The target is an ABM domain-containing protein from the Asgard group.

Target sequence: MDSCKKDNSFVVMLKWDTMEEAHDKIKQKCILIQNVGNLLEKYQFGKTIVSYYRTGKLLLTEVDHIESILSKLFS

Starting nanobody (VHH): QVQLVESGGGLVQAGGSLRLSCAASGSTGGFYQMGWYRQAPGKQRELVAAINLGGNTYYADSVKGRFTLSRDNAKNTVYLQMNSLKPEDTAVYYCNVYNNTQYWGQGTQVTVSS

Here is the predicted structure of the unmutated complex.
Amino acid sequence: MDSCKKDNSFVVMLKWDTMEEAHDKIKQKCILIQNVGNLLEKYQFGKTIVSYYRTGKLLLTEVDHIESILSKLFS
Amino acid sequence: QVQLVESGGGLVQAGGSLRLSCAASGSTGGFYQMGWYRQAPGKQRELVAAINLGGNTYYADSVKGRFTLSRDNAKNTVYLQMNSLKPEDTAVYYCNVYNNTQYWGQGTQVTVSS
């Protein structure tokens, strides 16, 4: 799981062999708030918006502590 | 094939209450999320309230404290209790469920008169 910071935003690149498990955890813990075609799902997790791209990219915005958020989503 | 049966809409005076229900059938599994959207004439459809399998909830700011979402997992049914209704709550309310695909009800009209 790779990430980089961008304006209180973080990009995480999911490895192909973990994408389904990560998607399942996001669906279980977050609220889907928007679906844009078949390419992008936006979820709310507290104040954080988690954008799941079907390409394996996650964009997390409004993030206070990236490690804490990732632990809560994926632990 | 998922089927959604909505009920509970209607005409009510401002300050009144309505309770919407939506029963989902035709799925061999549960749904990650169940909830309600609404769309008023000339406006975009907006998420009103949702609940997921983990018990996490969402409410739009405009309805917080007035609307309460609950679910009965044994019946695959979600309920929206709408209290202290205002004319701006007037819209078609759509049941929505999600299990990898979103499914939508036919919509039920809620009209709040002043």
């Amino acid at each position: 799981m790779d990430s980089c910071k961008k304006d209180n935003s973080f990009v995480v690149m999911l490895k192909w062999d973990t994408m389904e498990e990560a998607h399942d955890k996001i669906k279980q813990k977050c609220i889907l708030i928007q679906n844009v075609g078949n390419l992008l799902e936006k979820y709310q997790f507290g104040k954080t918006i988690v954008s799941y791209y079907r390409t394996g990219k996650l964009l997390l915005t409004e993030v206070d502590h990236i490690e804490s958020i990732l632990s809560k989503l994926f632990s | 094939q998922v089927q959604l049966v909505e009920s509970g809409g209607g005409l009510v005076q401002a300050g009144g209450s309505l309770r919407l229900s939506c029963a989902a059938s035709g799925s061999t599994g549960g749904f990650y999320q169940m909830g309600w959207y609404r769309q008023a004439p000339g406006k975009q459809r907006e998420l009103v309230a949702a609940i997921n399998l983990g018990g996490n909830t969402y409410y739009a700011d405009s309805v917080k404290g007035r609307f309460t979402l609950s679910r009965d997992n044994a019946k695959n049914t979600v309920y929206l209790q709408m209290n202290s209704l205002k004319p701006e709550d007037t819209a078609v309310y759509y049941c929505n469920v999600y299990n990898n695909t979103q499914y939508w009800g036919q919509g039920t009209q809620v009209t709040v008169s002043s």

All structures and binding effects described here are computed predictions rather than measurements.

## Candidate 1: N56V+N99D

N56V+N99D (numbered sequentially along the nanobody) is predicted to strengthen binding, and the candidate becomes the working design. In CDR2, N56 hydrogen-bonds to the backbone of target K29, whereas the nonpolar valine rests against target I31. Position 99, in CDR3, has no lasting contact in either form. Elsewhere, binder Y98 loses its hydrogen bond to target Y43, and binder Q102 leaves target L32. The new hydrophobic contact may help, but neither substitution can be credited alone.

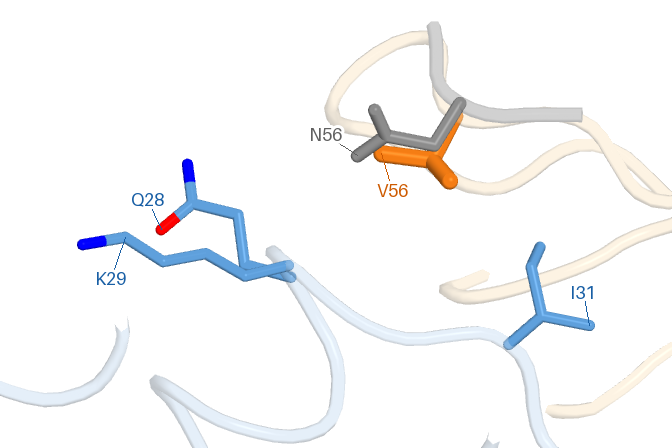
N56V beside target Q28, K29 and I31, with the old side chain gray, the new one orange and target residues blue. Only one of the repeated predictions is pictured each time, with dashes for its possible hydrogen bonds; only those that persist from model to model count as bonds in the text.

## Candidate 2: Y32E

Y32E is predicted to be neutral and is not kept. The CDR1 tyrosine lies against target K27, and glutamate preserves that contact while adding a salt bridge. Binder Q102 regains target L32, but binder N100 loses its hydrogen bond to K27, so one polar interaction with the lysine may simply replace another.

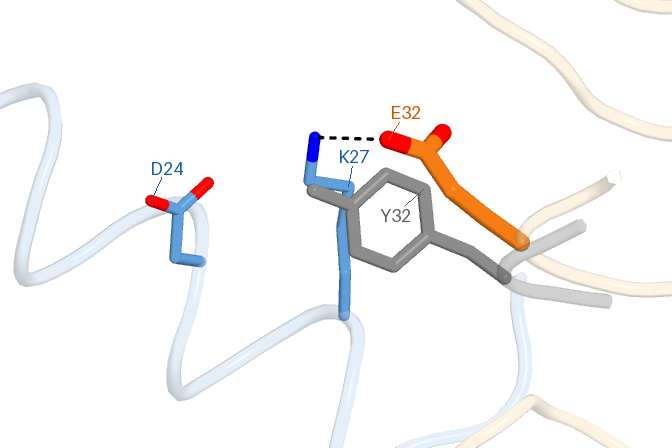
Y32E with target D24 and K27.

## Candidate 3: Q33S+N52L

With Q33S+N52L, computed binding goes down sharply. Binder Q33 touches target I31 and L32 and hydrogen-bonds to the L32 backbone. Binder N52 also touches I31 and bonds to the backbone of target Q28 and C30. The candidate cannot be placed reliably on the target. Serine is probably too short to replace glutamine, and leucine's side chain cannot hydrogen-bond, though their effects are not separated here.

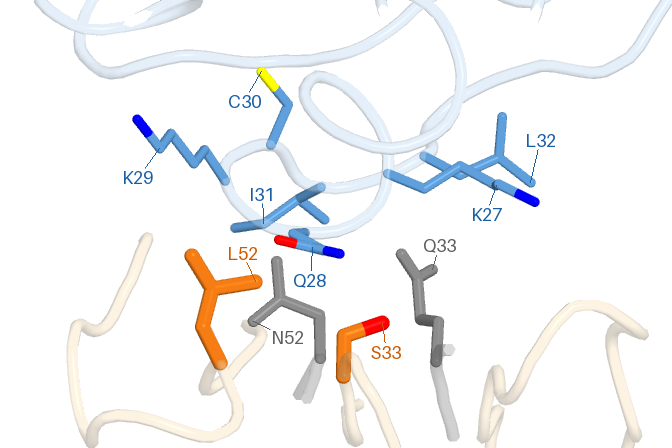
Q33S+N52L with target residues K27 through L32.

## Candidate 4: I51L+Y98H

The I51L+Y98H candidate is predicted to bind more weakly. Either residue at binder position 51 only grazes target I31. In CDR3, Y98 lies against target K27 and L32 and hydrogen-bonds to target E41, while histidine merely brushes L32. The bond from binder N100 to K27 also disappears. These losses point toward position 98, without isolating it.

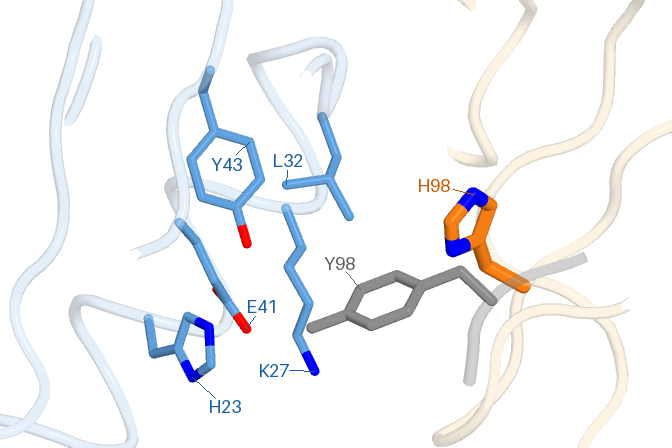
Y98H with target H23, K27, L32, E41 and Y43.

## Candidate 5: I51Y+T57Y

I51Y+T57Y leaves computed binding about level, so the working design stays. Both original CDR2 residues skim target I31, and neither tyrosine finds a stable partner. Hydrogen bonds appear from binder Y37 to the backbone of target I33 and from binder Y98 to target Y43, a reminder that extra bonds need not improve a prediction.

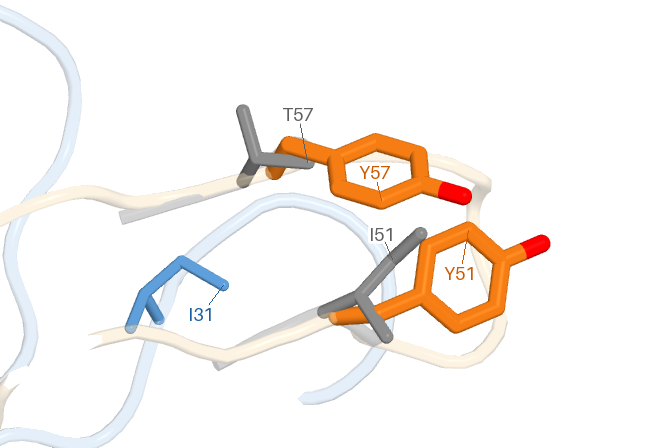
I51Y+T57Y with target I31.

## Candidate 6: Y58Q

Y58Q makes little difference to predicted binding and is set aside. Binder Y58 spans target I31, I33 and Q44, whereas glutamine reaches only I31. Framework residue L47 also loses target I33, while binder Q102 picks up target L32. The ring's wider reach therefore seems dispensable.

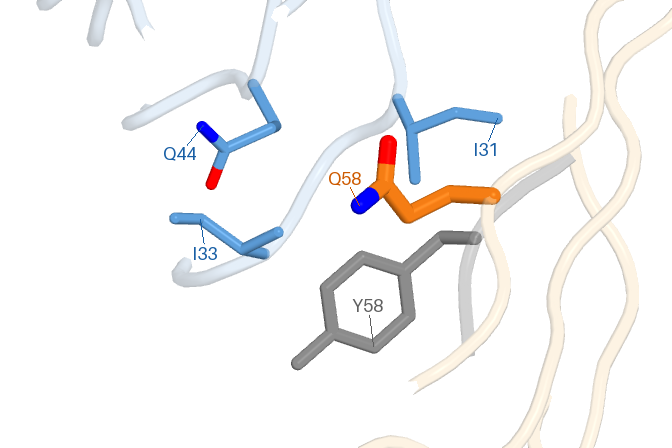
Y58Q with target I31, I33 and Q44.

## Candidate 7: G54K

G54K is predicted to be deleterious. At this CDR2 position, glycine and lysine alike only graze target Q28. Binder Y32 gains contact with Q28, and binder Y98 switches its hydrogen bond from target E41 to Y43. The local contacts offer no clear explanation, although the loop may need glycine's backbone freedom.

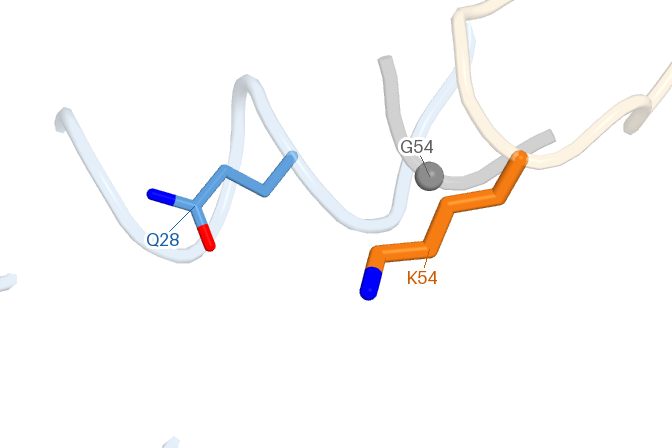
G54K with target Q28.

## Candidate 8: L53I

Computed binding goes up with L53I, which joins N56V+N99D in the working design. The CDR2 leucine has no persistent target contact, but isoleucine settles against target Q28. The two side chains are isomers, so the gain plausibly comes from shape: branching nearer the backbone may bring nonpolar surface within reach of the target helix.

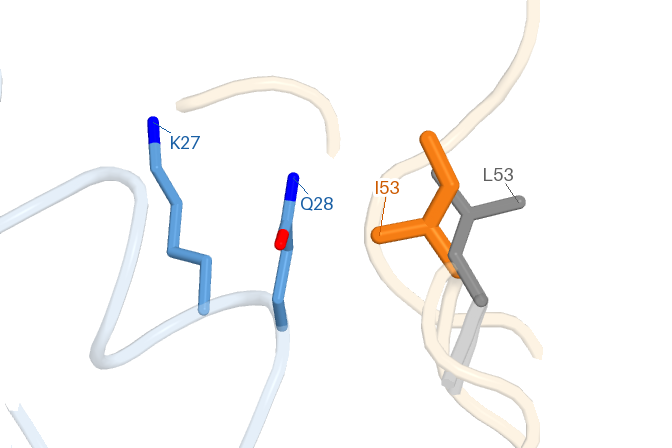
L53I with target K27 and Q28.

## Candidate 9: V56N+D99L

V56N+D99L is predicted to be neutral and is not carried forward. Binder position 56 trades packing against target K29 and I31 for its original bond to the K29 backbone, and binder L99 brushes target K27, where aspartate had no lasting contact. Binder Y32 gains contacts with target D24 and Q28, and binder Y58 with target I33, while binder N100 loses its bond to K27. Valine at 56 thus appears replaceable, at least alongside D99L.

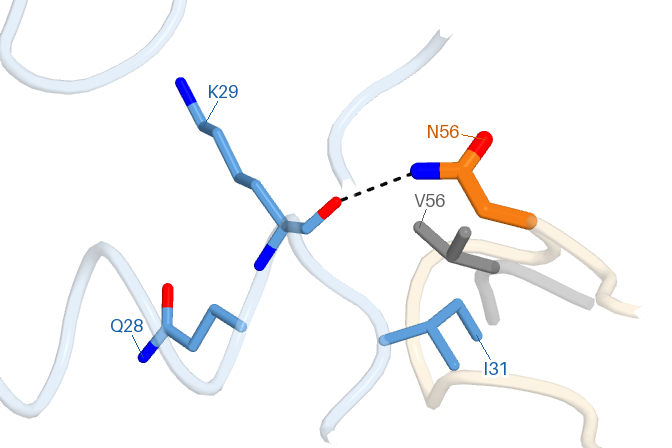
V56N with target Q28, K29 and I31.

## Candidate 10: Y98D

Y98D is predicted to weaken binding greatly. The tyrosine's packing against target K27 and L32 and its bond to target E41 give way to glancing contacts with target L32 and N35. Binder N100 again loses K27. Aspartate is probably too small to fill the ring's place, and its charge may be unwelcome near E41.

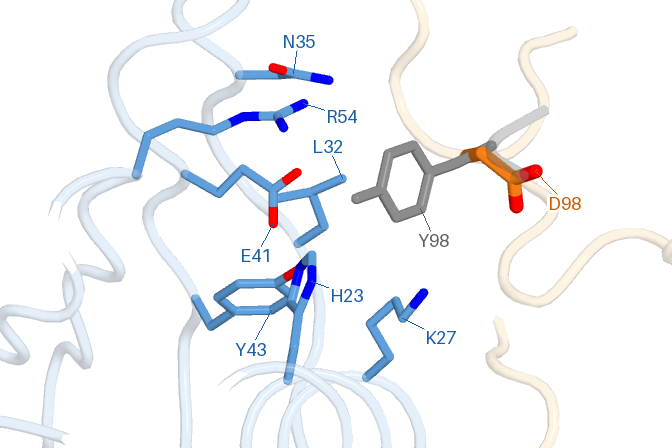
Y98D with target H23, K27, L32, N35, E41, Y43 and R54.

## Candidate 11: Q33E

Computed binding goes down with Q33E. Glutamate retains glutamine's contacts with target I31 and L32, including the backbone hydrogen bond, and binder Y98 gains a bond to target Y43, so the contacts do not explain the decline. One possibility is the cost of partly burying a charge beside hydrophobic side chains.

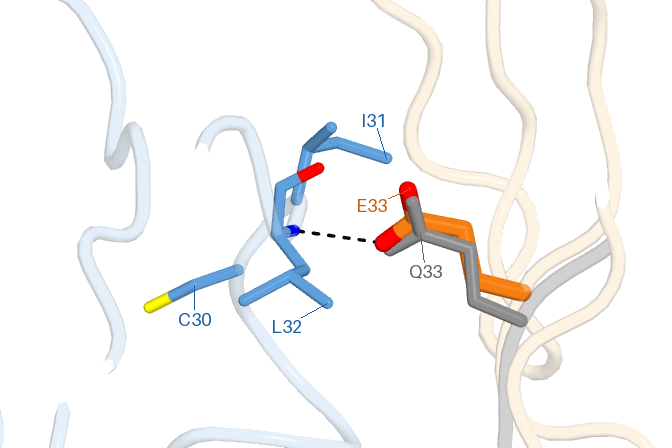
Q33E with target C30, I31 and L32.

## Candidate 12: Q33W

The Q33W candidate is predicted to bind far more weakly. Glutamine fits against target I31 and L32, but with tryptophan no trustworthy binding arrangement emerges. The bulky ring probably cannot fit there or reproduce the bond to the L32 backbone.

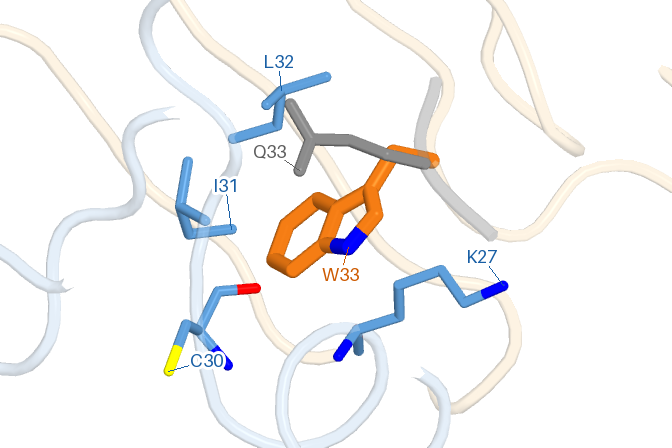
Q33W laid onto the earlier design's pose, with target C30, I31 and L32.

## Candidate 13: N100D

N100D is predicted to be strongly deleterious. The CDR3 asparagine hydrogen-bonds to target K27, and although aspartate might be expected to pair with that lysine, it holds no stable contact. Losing the bond cannot alone explain so large a drop, since candidates 2 and 9 lose it too. A second negative charge beside binder D99 may unsettle the loop.

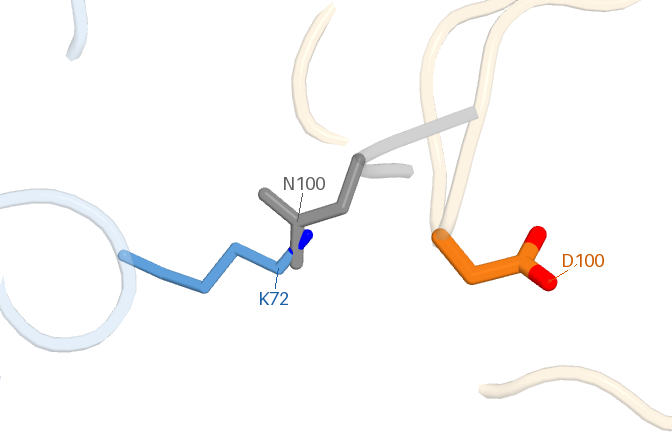
N100D with target K72, the old binder laid onto the new pose.

## Candidate 14: Q33P

With Q33P, computed binding goes down steeply, and the nanobody's position on the target becomes uncertain. Proline restricts the backbone and lacks the amide that glutamine offers the backbone of target L32. Either change could undermine the fit of CDR1.

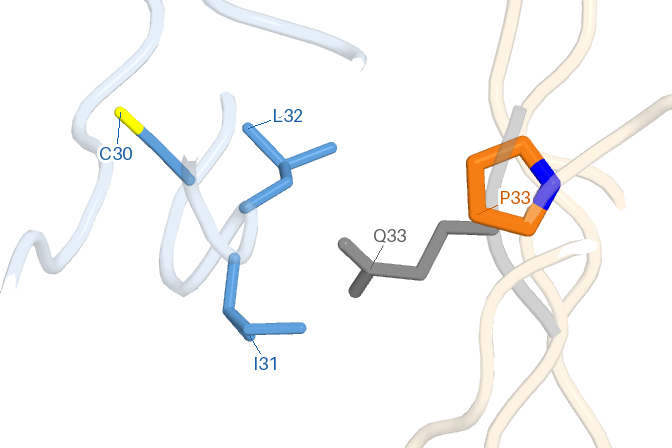
Q33P laid onto the earlier design's pose, with target C30, I31 and L32.

## Candidate 15: Y32H+Y98M

Y32H+Y98M is predicted to weaken binding. Histidine at binder position 32 still lies against target K27. Methionine at 98 keeps target L32 but gives up K27 and the bond to target E41, and binder N100 also loses K27. Nonpolar contact alone may be insufficient at 98, although the histidine could share responsibility.

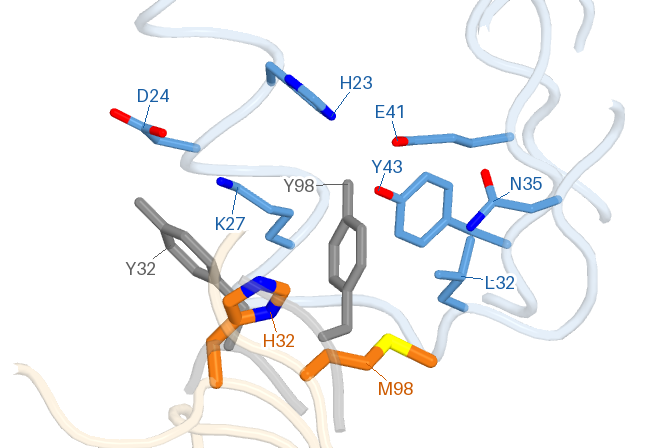
Y32H+Y98M with target H23, D24, K27, L32, N35, E41 and Y43.

## Candidate 16: Y58T

Predicted binding is essentially unchanged by Y58T, and the working design keeps tyrosine. The ring rests against target I31 and Q44, while threonine touches I31 and hydrogen-bonds to Q44. As with glutamine, a smaller residue that still reaches I31 seems adequate.

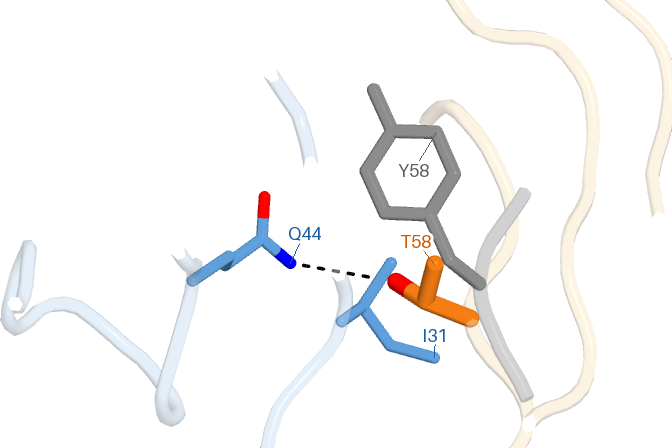
Y58T with target I31 and Q44.

## Candidate 17: Y32L

Y32L is predicted to be deleterious. Both side chains pack against target K27, so the contacts leave the cause open. Tyrosine's ring and the glutamate of candidate 2 can each interact favorably with a positive charge, which may be what leucine lacks.

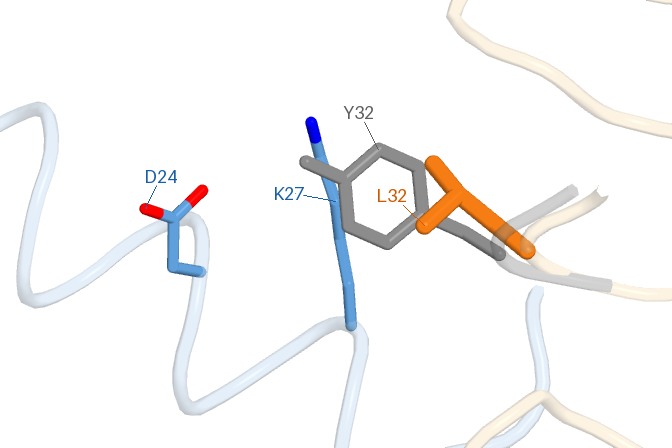
Y32L with target D24 and K27.

## Candidate 18: Y58L

The Y58L candidate is predicted to bind more tightly and becomes the working design. Leucine touches target I31 and Q44 just as tyrosine does, so no new partner accounts for the gain. A compact, nonpolar side chain may fit I31 better than the ring or the polar glutamine and threonine.

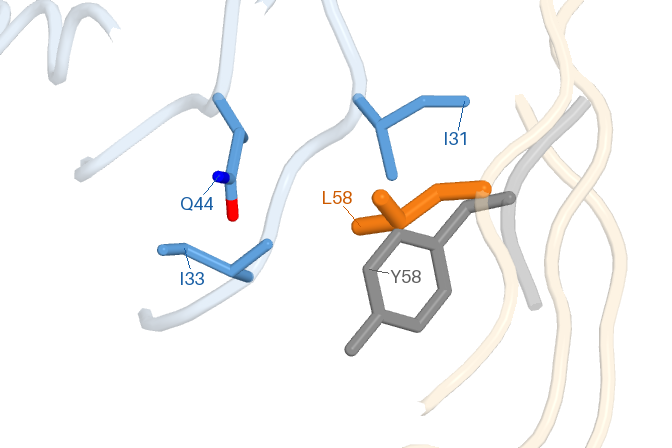
Y58L with target I31, I33 and Q44.

## Candidate 19: Y98N

Y98N lowers computed binding and is not kept. Asparagine only brushes target L32, giving up tyrosine's packing against target K27 and L32 and its bond to target E41. Binder Q102 also leaves L32. Even without a charge, a short polar side chain seems unable to span this site.

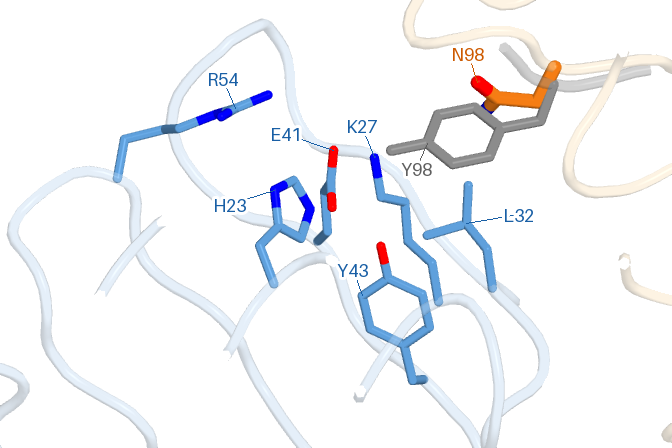
Y98N with target H23, K27, L32, E41, Y43 and R54.

## The final design

The best design overall is candidate 18, which carries L53I+N56V+Y58L+N99D. It is predicted to bind far more tightly than the starting nanobody, with a confidently modelled interface.

Final sequence: QVQLVESGGGLVQAGGSLRLSCAASGSTGGFYQMGWYRQAPGKQRELVAAINIGGVTLYADSVKGRFTLSRDNAKNTVYLQMNSLKPEDTAVYYCNVYDNTQYWGQGTQVTVSS

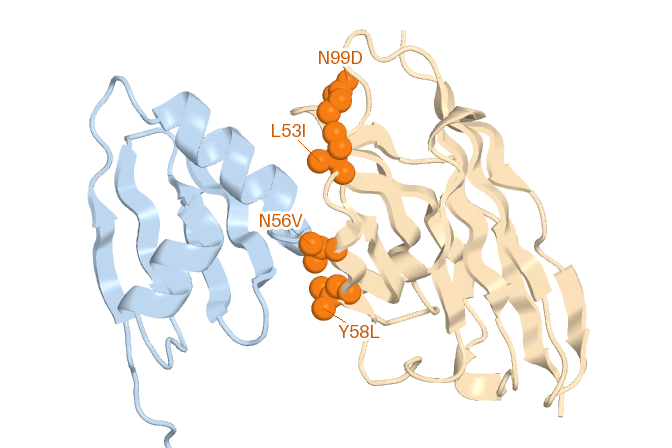
The final complex, with the target pale blue, the binder pale orange and side chains that differ from the start as orange spheres.

## What the target wants

The predictions favor a binder that hydrogen-bonds to the target backbone between K27 and L32 while covering the hydrophobic I31 and L32. The neutral amides of binder Q33 and N52 suit those backbone bonds. Binder Y98 links target K27, L32 and E41, and every candidate replacing it is predicted to bind more weakly. Beside target K27, the predictions favor asparagine at binder position 100 and tyrosine at 32, with glutamate tolerated at 32.

The clearest predicted gains come from branched, nonpolar side chains in CDR2: I53 against target Q28, and L58 against target I31 and Q44. Binder A50 and V56 also cover I31, though valine's own benefit is never isolated. The predictions argue against acidic, bulky or proline replacements at binder position 33, the pair Q33S+N52L, leucine at 32, lysine at 54, and especially aspartate at 98 or 100.